# Sequence changes in a minibinder against a group 1 truncated hemoglobin

## The target and its site

The target was a group 1 truncated hemoglobin from Alphaproteobacteria, and the binder was a 64-residue helical minibinder.

Target sequence: MLLTATLSLLLMQQAPAENVDWDAEFGVEEVERDPATGEIPVEPYEQNNENAGAKPFTGDDMAETFGGRDGIRQIAERFVEINFADPRIQGIFAGHDEVRLRRTIFEQFCYILNAGCDYTGRDMKSSHEGLGSRKSDLNAIVENLQQAMREQDVPFAAQNRFLSKLAPMSRDVINR

Starting binder sequence: SEEEREENRILRAAYIEYEQIKDEGGDAKELLKEVEEIMKKYPKLAQTPEFQELYQKAKALAAQ

Backbone model:
């Protein structure tokens, strides 16, 4: 009790606006995260499954091939992990919330693969800003996704069928 | 190696185009010509099971 009160006072004196998002906006590494999700709060936006950027497959075949929701989650989380560690594209992802991306990428894949999810992230045009401004960046990202799918024993044909749903989004990003 | 990465990119791009033509329509005979040109230019790639699978699929699609 006394120790907790003392720390609160010290933080208030050293950073007059420490209870607001100003620390994150001015480049302070300490960012307030939602304790329920672990994610950095974002401004409200309209949620719609169409924001996932592709129409889902029909039937269960693709979801089963990807190992169901558990397999899809492992692929999505591994894909995000590989991207954040990849020096070829690390600068694109370094400013993004990895906790949030793990969830929204999982939701995107799960929705498109028809595994029973709703997608709650931003539309793909907004999500792709700063991503894949170059063809070499997109190639690295696709290689990383293929590695994540390979690690889960997704057959090459199924990998490419899934990638065909994602490929139109790359045209919006490359832009010439 | 760099050569293997380039061949993988070529295979991936052709395979994705196949899937898009299959689902949304497009020029399947032109795709088959492109796949056959890849086969001539990249004989090691052409011998892989993955490329041969694409080639058989592209032939079947162009025959429709």
């Amino acid at each position: 009790m006394l120790l907790t009160a003392t720390l609160s006072l010290l933080l208030m004196q050293q950073a007059p606006a420490e209870n607001v998002d100003w620390d994150a906006e001015f480049g302070v590494e300490e960012v307030e995260r939602d304790p329920a999700t672990g994610e950095i709060p974002v401004e409200p936006y309209e949620q719609n499954n169409e924001n996932a950027g592709a129409k889902p497959f029909t039937g269960d075949d693709m979801a089963e091939t990807f190992g169901g929701r558990d397999g899809i989650r492992q692929i999505a989380e591994r894909f995000v992990e590989i991207n954040f560690a990849d020096p070829r594209i690390q600068g694109i992802f370094a400013g993004h919330d990895e906790v949030r991306l793990r969830r929204t990428i999982f939701e995107q894949f799960c929705y498109i693969l028809n595994a029973g999810c709703d997608y709650t992230g931003r539309d793909m045009k907004s999500s792709h800003e700063g991503l894949g401004s170059r063809k070499s960046d997109l190639n690295a990202i696709v290689e990383n996704l293929q590695q994540a799918m390979r690690e889960q024993d997704v057959p090459f044909a199924a990998q490419n069928r899934f990638l065909s749903k994602l490929a139109p989004m790359s045209r919006d990003v490359i832009n010439r | 190696s760099e050569e293997e990465r380039e061949e993988n990119r070529i295979l991936r791009a052709a395979y994705i185009e196949y899937e898009q033509i299959k689902d949304e329509g497009g020029d399947a005979k032109e795709l088959l010509k492109e796949v056959e040109e890849i086969m001539k230019k990249y004989p090691k790639l052409a011998q892989t099971p993955e490329f041969q699978e694409l080639y058989q699929k592209a032939k079947a699609l162009a025959a429709q």

All structures were computed, and the effect of each change was inferred from those predictions rather than measured.

The site was largely helical, combining hydrophobic residues (Val142, Phe156, Ala157, Leu163) with polar ones (Asn139, Gln146, Asn160, Ser164) and the charged Glu143 and Arg161. The starting binder met it mainly through helix 1.

## The flanks of target Phe156

Trial 1 changed binder Leu11 to Gln, Asp23 to Glu and Glu50 to Pro. Leu11 and Glu50 had rested against target Phe156, and Asp23 had formed a salt bridge with target Arg161. For this variant, predicted binding deteriorated sharply, and the starting design was retained. No reliable placement emerged. A polar side chain beside the aromatic ring, a longer salt-bridge partner or a proline in helix 4 could each have contributed.

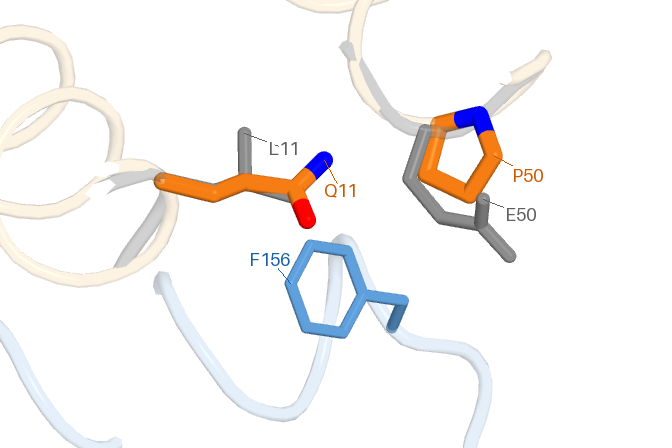
Leu11 to Gln and Glu50 to Pro are overlaid on the earlier pose near target Phe156, with old side chains gray, new ones orange and target residues blue. Dashes in these pictures mark polar contacts in a single prediction; some don't hold up in repeat predictions, and the text doesn't count them.

Trial 2 changed binder Glu50 to Phe, Glu53 to Leu and Lys57 to Tyr, all in helix 4. Glu50 had contacted target Phe156, while the other two had grazed target Ala157. With these changes, the complex was predicted to be far less stable, and they were dropped. The binding geometry became uncertain, so no specific contact explained why the added hydrophobic surface fared poorly.

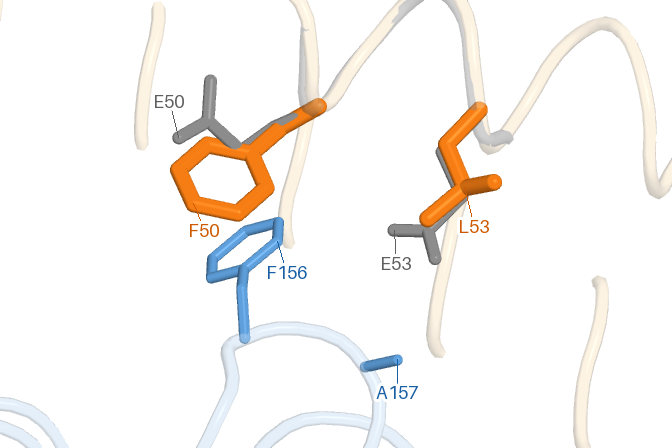
Glu50 to Phe and Glu53 to Leu are overlaid on the earlier pose beside target Phe156 and Ala157.

## Helix 1 opposite target Asn139 and Asn160

Trial 3 changed binder Asn8 to Gln and Arg9 to Val. Asn8 had no persistent partner, whereas Arg9 had lain against target Asn139 and paired with target Glu143. As modeled, the changes appeared to enhance binding, giving a new best design so far. Val9 kept the Asn139 contact without the salt bridge, Gln8 remained unengaged, and the binder shifted on the target. The salt bridge therefore seemed dispensable, and the gain may have come from the repositioning.

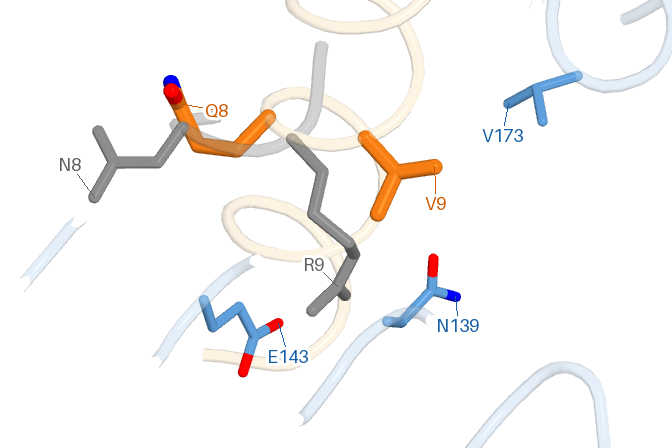
Arg9 to Val and Asn8 to Gln are shown with target Asn139, Glu143 and Val173.

Trial 4 changed binder Val9 to Leu, Glu37 to Leu and Lys41 to Glu. Val9 had contacted target Asn139; in helix 2, Glu37 had no lasting contact and Lys41 had brushed target Arg176. For this variant, computed binding deteriorated greatly, and it was set aside. The new residues had the same partners as the old, leaving the loss unexplained.

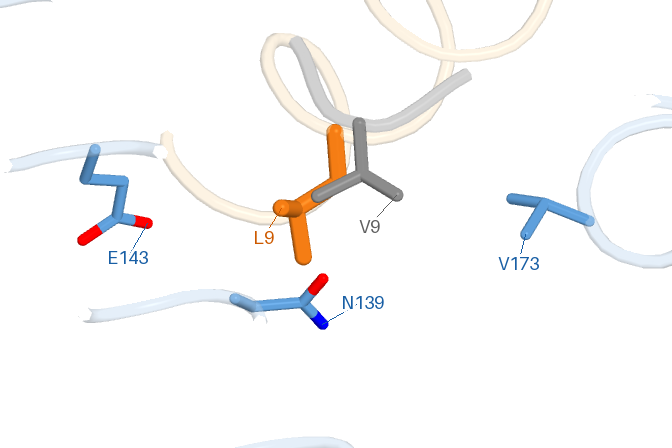
Val9 to Leu is shown with target Asn139, Glu143 and Val173.

Trial 5 changed binder Val9 to Arg, Tyr15 to Trp and Lys57 to Arg. Val9 had met target Asn139, Tyr15 had covered target Phe156, Ala157 and Asn160, and Lys57 had just reached Ala157. Once the binder acquired these changes, the complex was expected to be more stable, and this became the best design so far. All three positions kept their partners. The larger indole of Trp15 may have covered the hydrophobic patch more fully, although its contribution was not isolated.

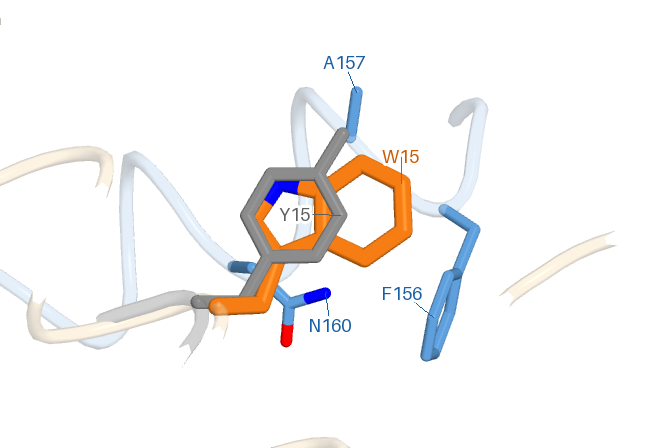
Tyr15 to Trp is shown against target Phe156, Ala157 and Asn160.

## The surface around target Leu163 and Ile174

Trial 6 changed binder Arg12 to Asn, Glu17 to Gly and Glu34 to Leu. Arg12 had lain across target Val142 and Leu163 and hydrogen-bonded to target Gln146; Glu17 and Glu34 had skimmed target Asn175 and Ile174, respectively. The modeled combination appeared to impair binding severely and was rejected. Asn12 kept the hydrogen bond but lost both hydrophobic contacts. Leu34 settled against Ile174, which Gly17 only grazed, and the binder moved, with its Gln20 no longer resting on target Ser164. Asparagine probably could not replace the long aliphatic stem of arginine, and glycine may also have weakened helix 1.

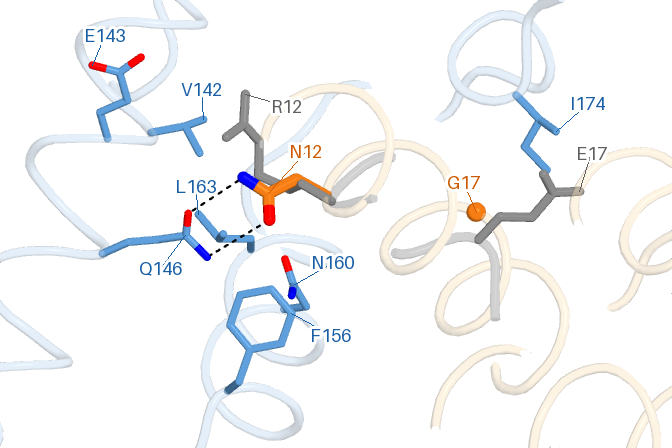
Arg12 to Asn and Glu17 to Gly are shown with target residues including Val142, Gln146, Leu163 and Ile174.

Trial 7 changed binder Glu17 to Val and Glu34 to Val, replacing the glutamates that lightly touched target Asn175 and Ile174. For the double valine variant, predicted binding deteriorated, so both glutamates stayed. Each valine sat against Ile174, but that added contact may have been outweighed by the low helix propensity of β-branched residues or the loss of charge.

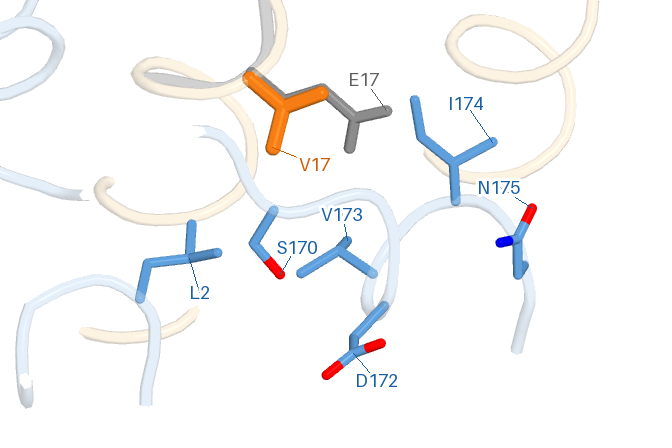
Glu17 to Val is shown near target Val173, Ile174 and Asn175.

Trial 8 changed binder Ala13 to Gln and Ile16 to Met. Ala13 had marginal contact with target Ile174, and Ile16 had rested on target Leu163 and Ser164. With these changes, the complex was predicted to be about as stable as before, and neither was adopted. Gln13 brushed target Met169 and Val173, while Met16 added target Asn160 and Met169 to its partners. Binder Glu19 also reached Asn160, but binder Gln20 lost its hold on Ser164. The gains and losses may have canceled.

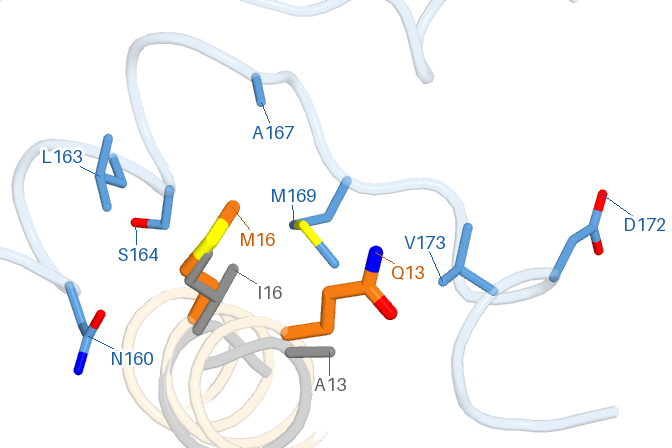
Ile16 to Met and Ala13 to Gln are shown with target Asn160, Leu163, Ser164, Met169 and Val173.

## The rim of the interface

Trial 9 changed binder Gln20 to Ile and Thr48 to Glu. Gln20 had leaned on target Ser164 and hydrogen-bonded to its backbone, while Thr48, in a loop, had no regular partner. In the model, the pair appeared to enhance binding, and both entered the best design so far. Ile20 only grazed target Ser164 and Arg171, and Glu48 made no lasting contact. The contacts did not account for the gain, and neither change could be credited alone.

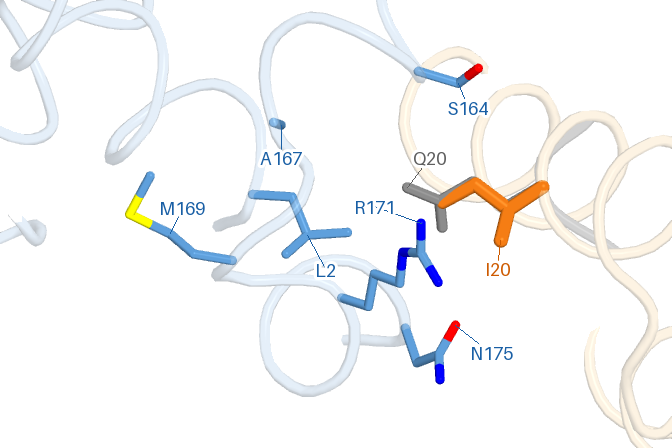
Gln20 to Ile is shown near target Ser164, Ala167, Met169 and Arg171.

Trial 10 changed binder Glu30 to Lys in helix 2 and Gln47 to Lys in helix 3. Neither original residue had consistently touched the target. For this variant, predicted binding persisted essentially unchanged, and it was not carried forward. Neither lysine engaged the target, which probably explained the tolerance.

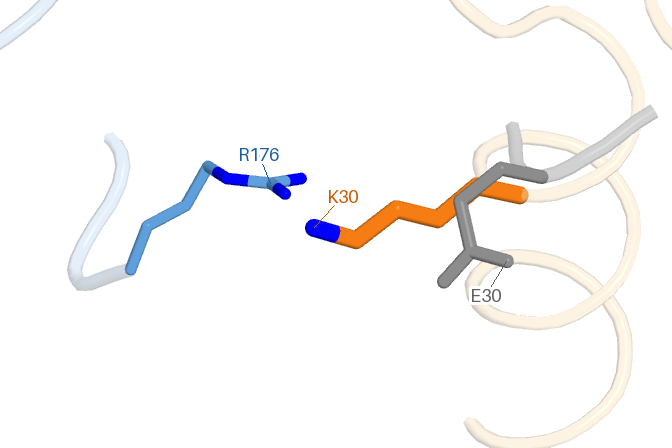
Glu30 to Lys is shown with target Arg176.

Trial 11 combined binder Glu30 to Lys with Lys59 to Gln in helix 4, another position without a stable partner. Given these changes, the computed complex was about as stable as before, and the best design so far stood. Both new residues remained unengaged. Binder Arg9 regained its salt bridge with target Glu143, again suggesting that this pairing counted for little.

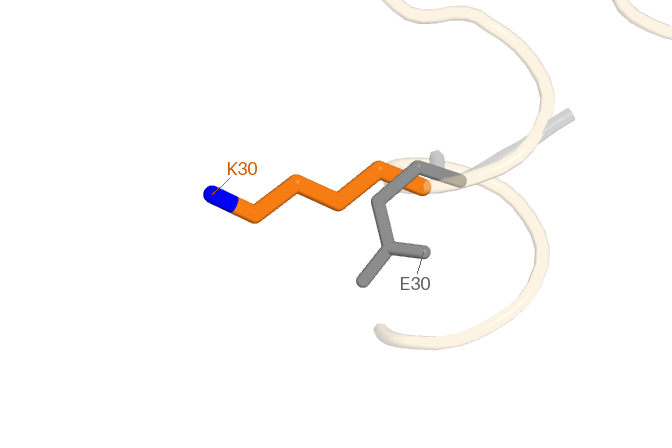
Glu30 to Lys is shown with no target residue near enough to be drawn.

## The middle of helix 1

Trial 12 changed binder Arg5 to Ser, Trp15 to Leu and Glu34 to Asp. Arg5 had brushed target Glu143, Trp15 had covered target Phe156, Ala157 and Asn160, and Glu34 by then had no persistent contact. As modeled, the changes appeared to impair binding greatly and were discarded. The binder could not be placed with confidence. Loss of the broad aromatic face at position 15 was a plausible cause, although serine and aspartate also favor helices less than the residues they replaced.

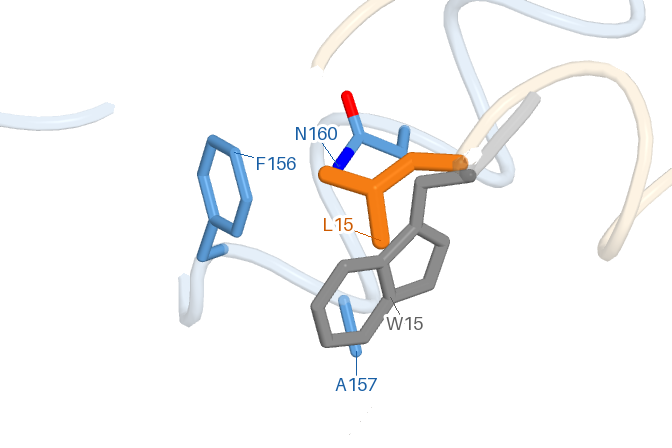
Trp15 to Leu is overlaid on the earlier pose with target Phe156, Ala157 and Asn160.

Trial 13 changed binder Ile16 to Val and Glu19 to Asp, shortening each by one carbon. Ile16 had contacted target Leu163 and Ser164, and Glu19 had lain along target Arg161. For this variant, binding was predicted to deteriorate, and it was not kept. Both positions retained their partners, and Asp19 added a hydrogen bond to the Arg161 backbone. The shorter side chains may have filled the interface less snugly or supported the helix less well.

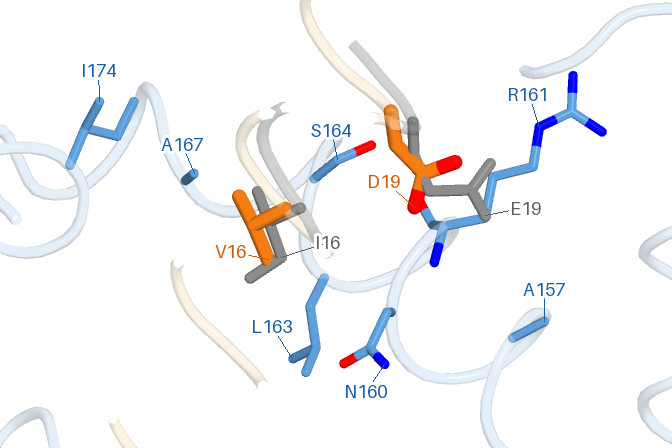
Ile16 to Val and Glu19 to Asp are shown with target Asn160, Arg161, Leu163 and Ser164.

Trial 14 changed binder Leu11 to Phe and Trp15 to Phe. Both original residues had bordered target Phe156, with Trp15 extending over target Ala157 and Asn160. With the two phenylalanines, the complex was expected to be far less stable, and the variant was dropped. No dependable arrangement was found. Aromatic character alone seemed insufficient: Phe11 may have crowded the site, or Phe15 may have lacked the reach and polar group shared by tyrosine and tryptophan.

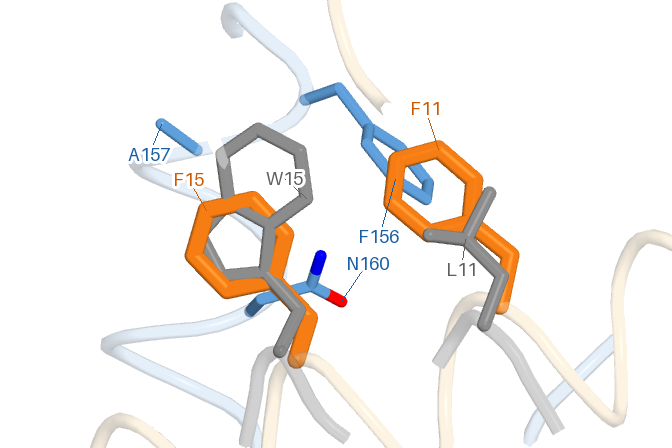
Trp15 to Phe and Leu11 to Phe are overlaid on the earlier pose with target Phe156, Ala157 and Asn160.

Trial 15 changed binder Arg9 to Asn, Glu19 to Pro and Glu24 to Ser. Arg9 had touched target Asn139 and Glu19 target Arg161, while Glu24 had no regular partner. The modeled variant appeared to bind much more weakly and was rejected. Its position on the target was unresolved. Proline lacks the backbone amide hydrogen needed within a helix, so distortion of helix 1 was a likely contributor.

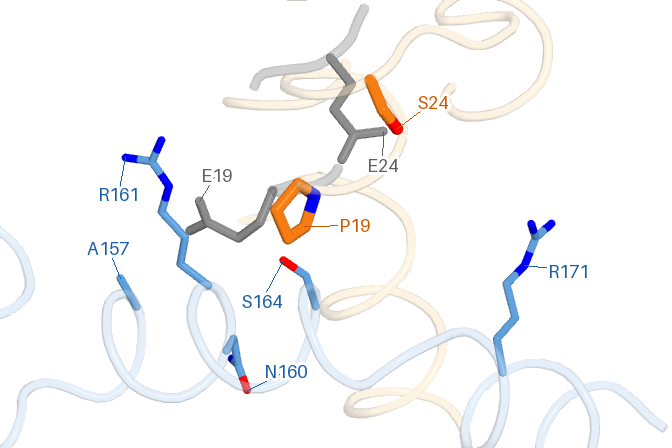
Glu19 to Pro and Glu24 to Ser are overlaid on the earlier pose near target Asn160, Arg161, Ser164 and Arg171.

Trial 16 changed binder Arg12 to Lys, Ile16 to Glu and Glu19 to Phe. On the target, Arg12 had engaged Val142, Gln146 and Leu163, Ile16 had met Leu163 and Ser164, and Glu19 had met Arg161. For this variant, predicted binding deteriorated steeply, and the changes were not retained. Lys12 kept Val142 and the Gln146 hydrogen bond but exchanged Leu163 for target Phe156. Glu16 kept the same neighbors, and Phe19 added target Ala157. Binder Arg9 and Ala13 also gained contacts with target Glu143 and Val173, respectively. The cost of placing a carboxylate against hydrophobic Leu163 may have outweighed these additions, though the other changes could have shared in the loss.

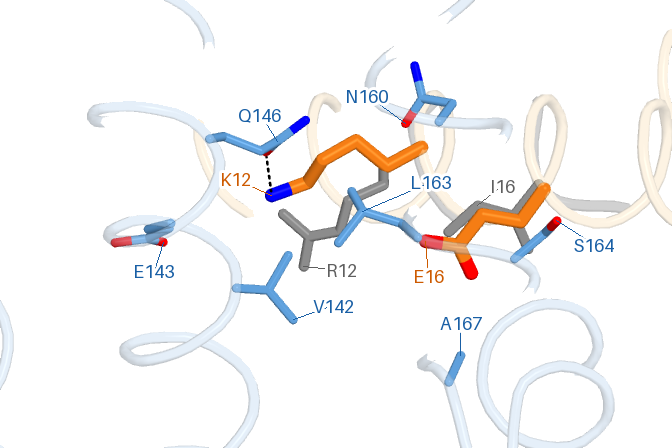
Arg12 to Lys and Ile16 to Glu are shown with target Val142, Gln146, Leu163 and Ser164.

## The interface as a whole

The best design overall came from trial 9.

Final binder sequence: SEEEREEQRILRAAWIEYEIIKDEGGDAKELLKEVEEIMKKYPKLAQEPEFQELYQRAKALAAQ

It carried Asn8 to Gln, Tyr15 to Trp, Gln20 to Ile, Thr48 to Glu and Lys57 to Arg, with position 9 restored to arginine. Its interface was modeled with confidence, and its predicted binding was far better than that of the starting design.

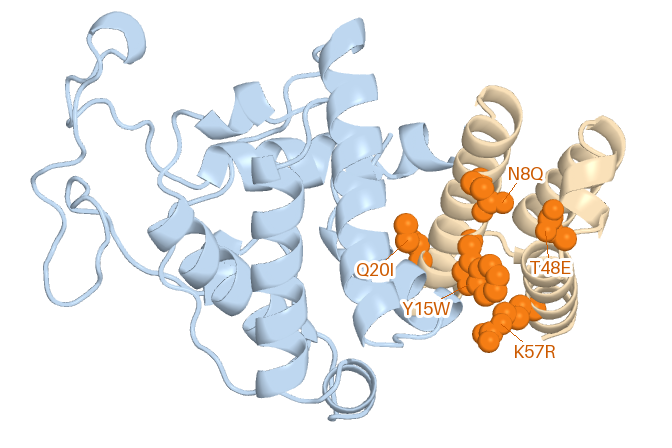
The final complex is shown with the target pale blue, the binder pale orange and side chains that differ from the start as orange spheres.

The predictions favored an intact helix 1 presenting Leu11 and Trp15 to the patch around target Phe156, a long Arg12 spanning target Val142, Leu163 and Gln146, and a hydrophobic residue of isoleucine or methionine size at position 16. Binder Glu19 and Asp23 supplied acidic partners for target Arg161, despite the nearby like charge of binder Lys22, and binder Glu50 flanked Phe156. Position 9 accommodated arginine or valine against target Asn139, while positions 30, 47 and 59 tolerated changes in charge.

The predictions disfavored variants that put proline or glycine into helix 1, shortened its central side chains, replaced Leu11 or placed a charge at position 16. Extra hydrophobic residues on helices 2 and 4 likewise appeared only in poorer variants. Because every trial combined changes, these preferences remained inferences about individual positions.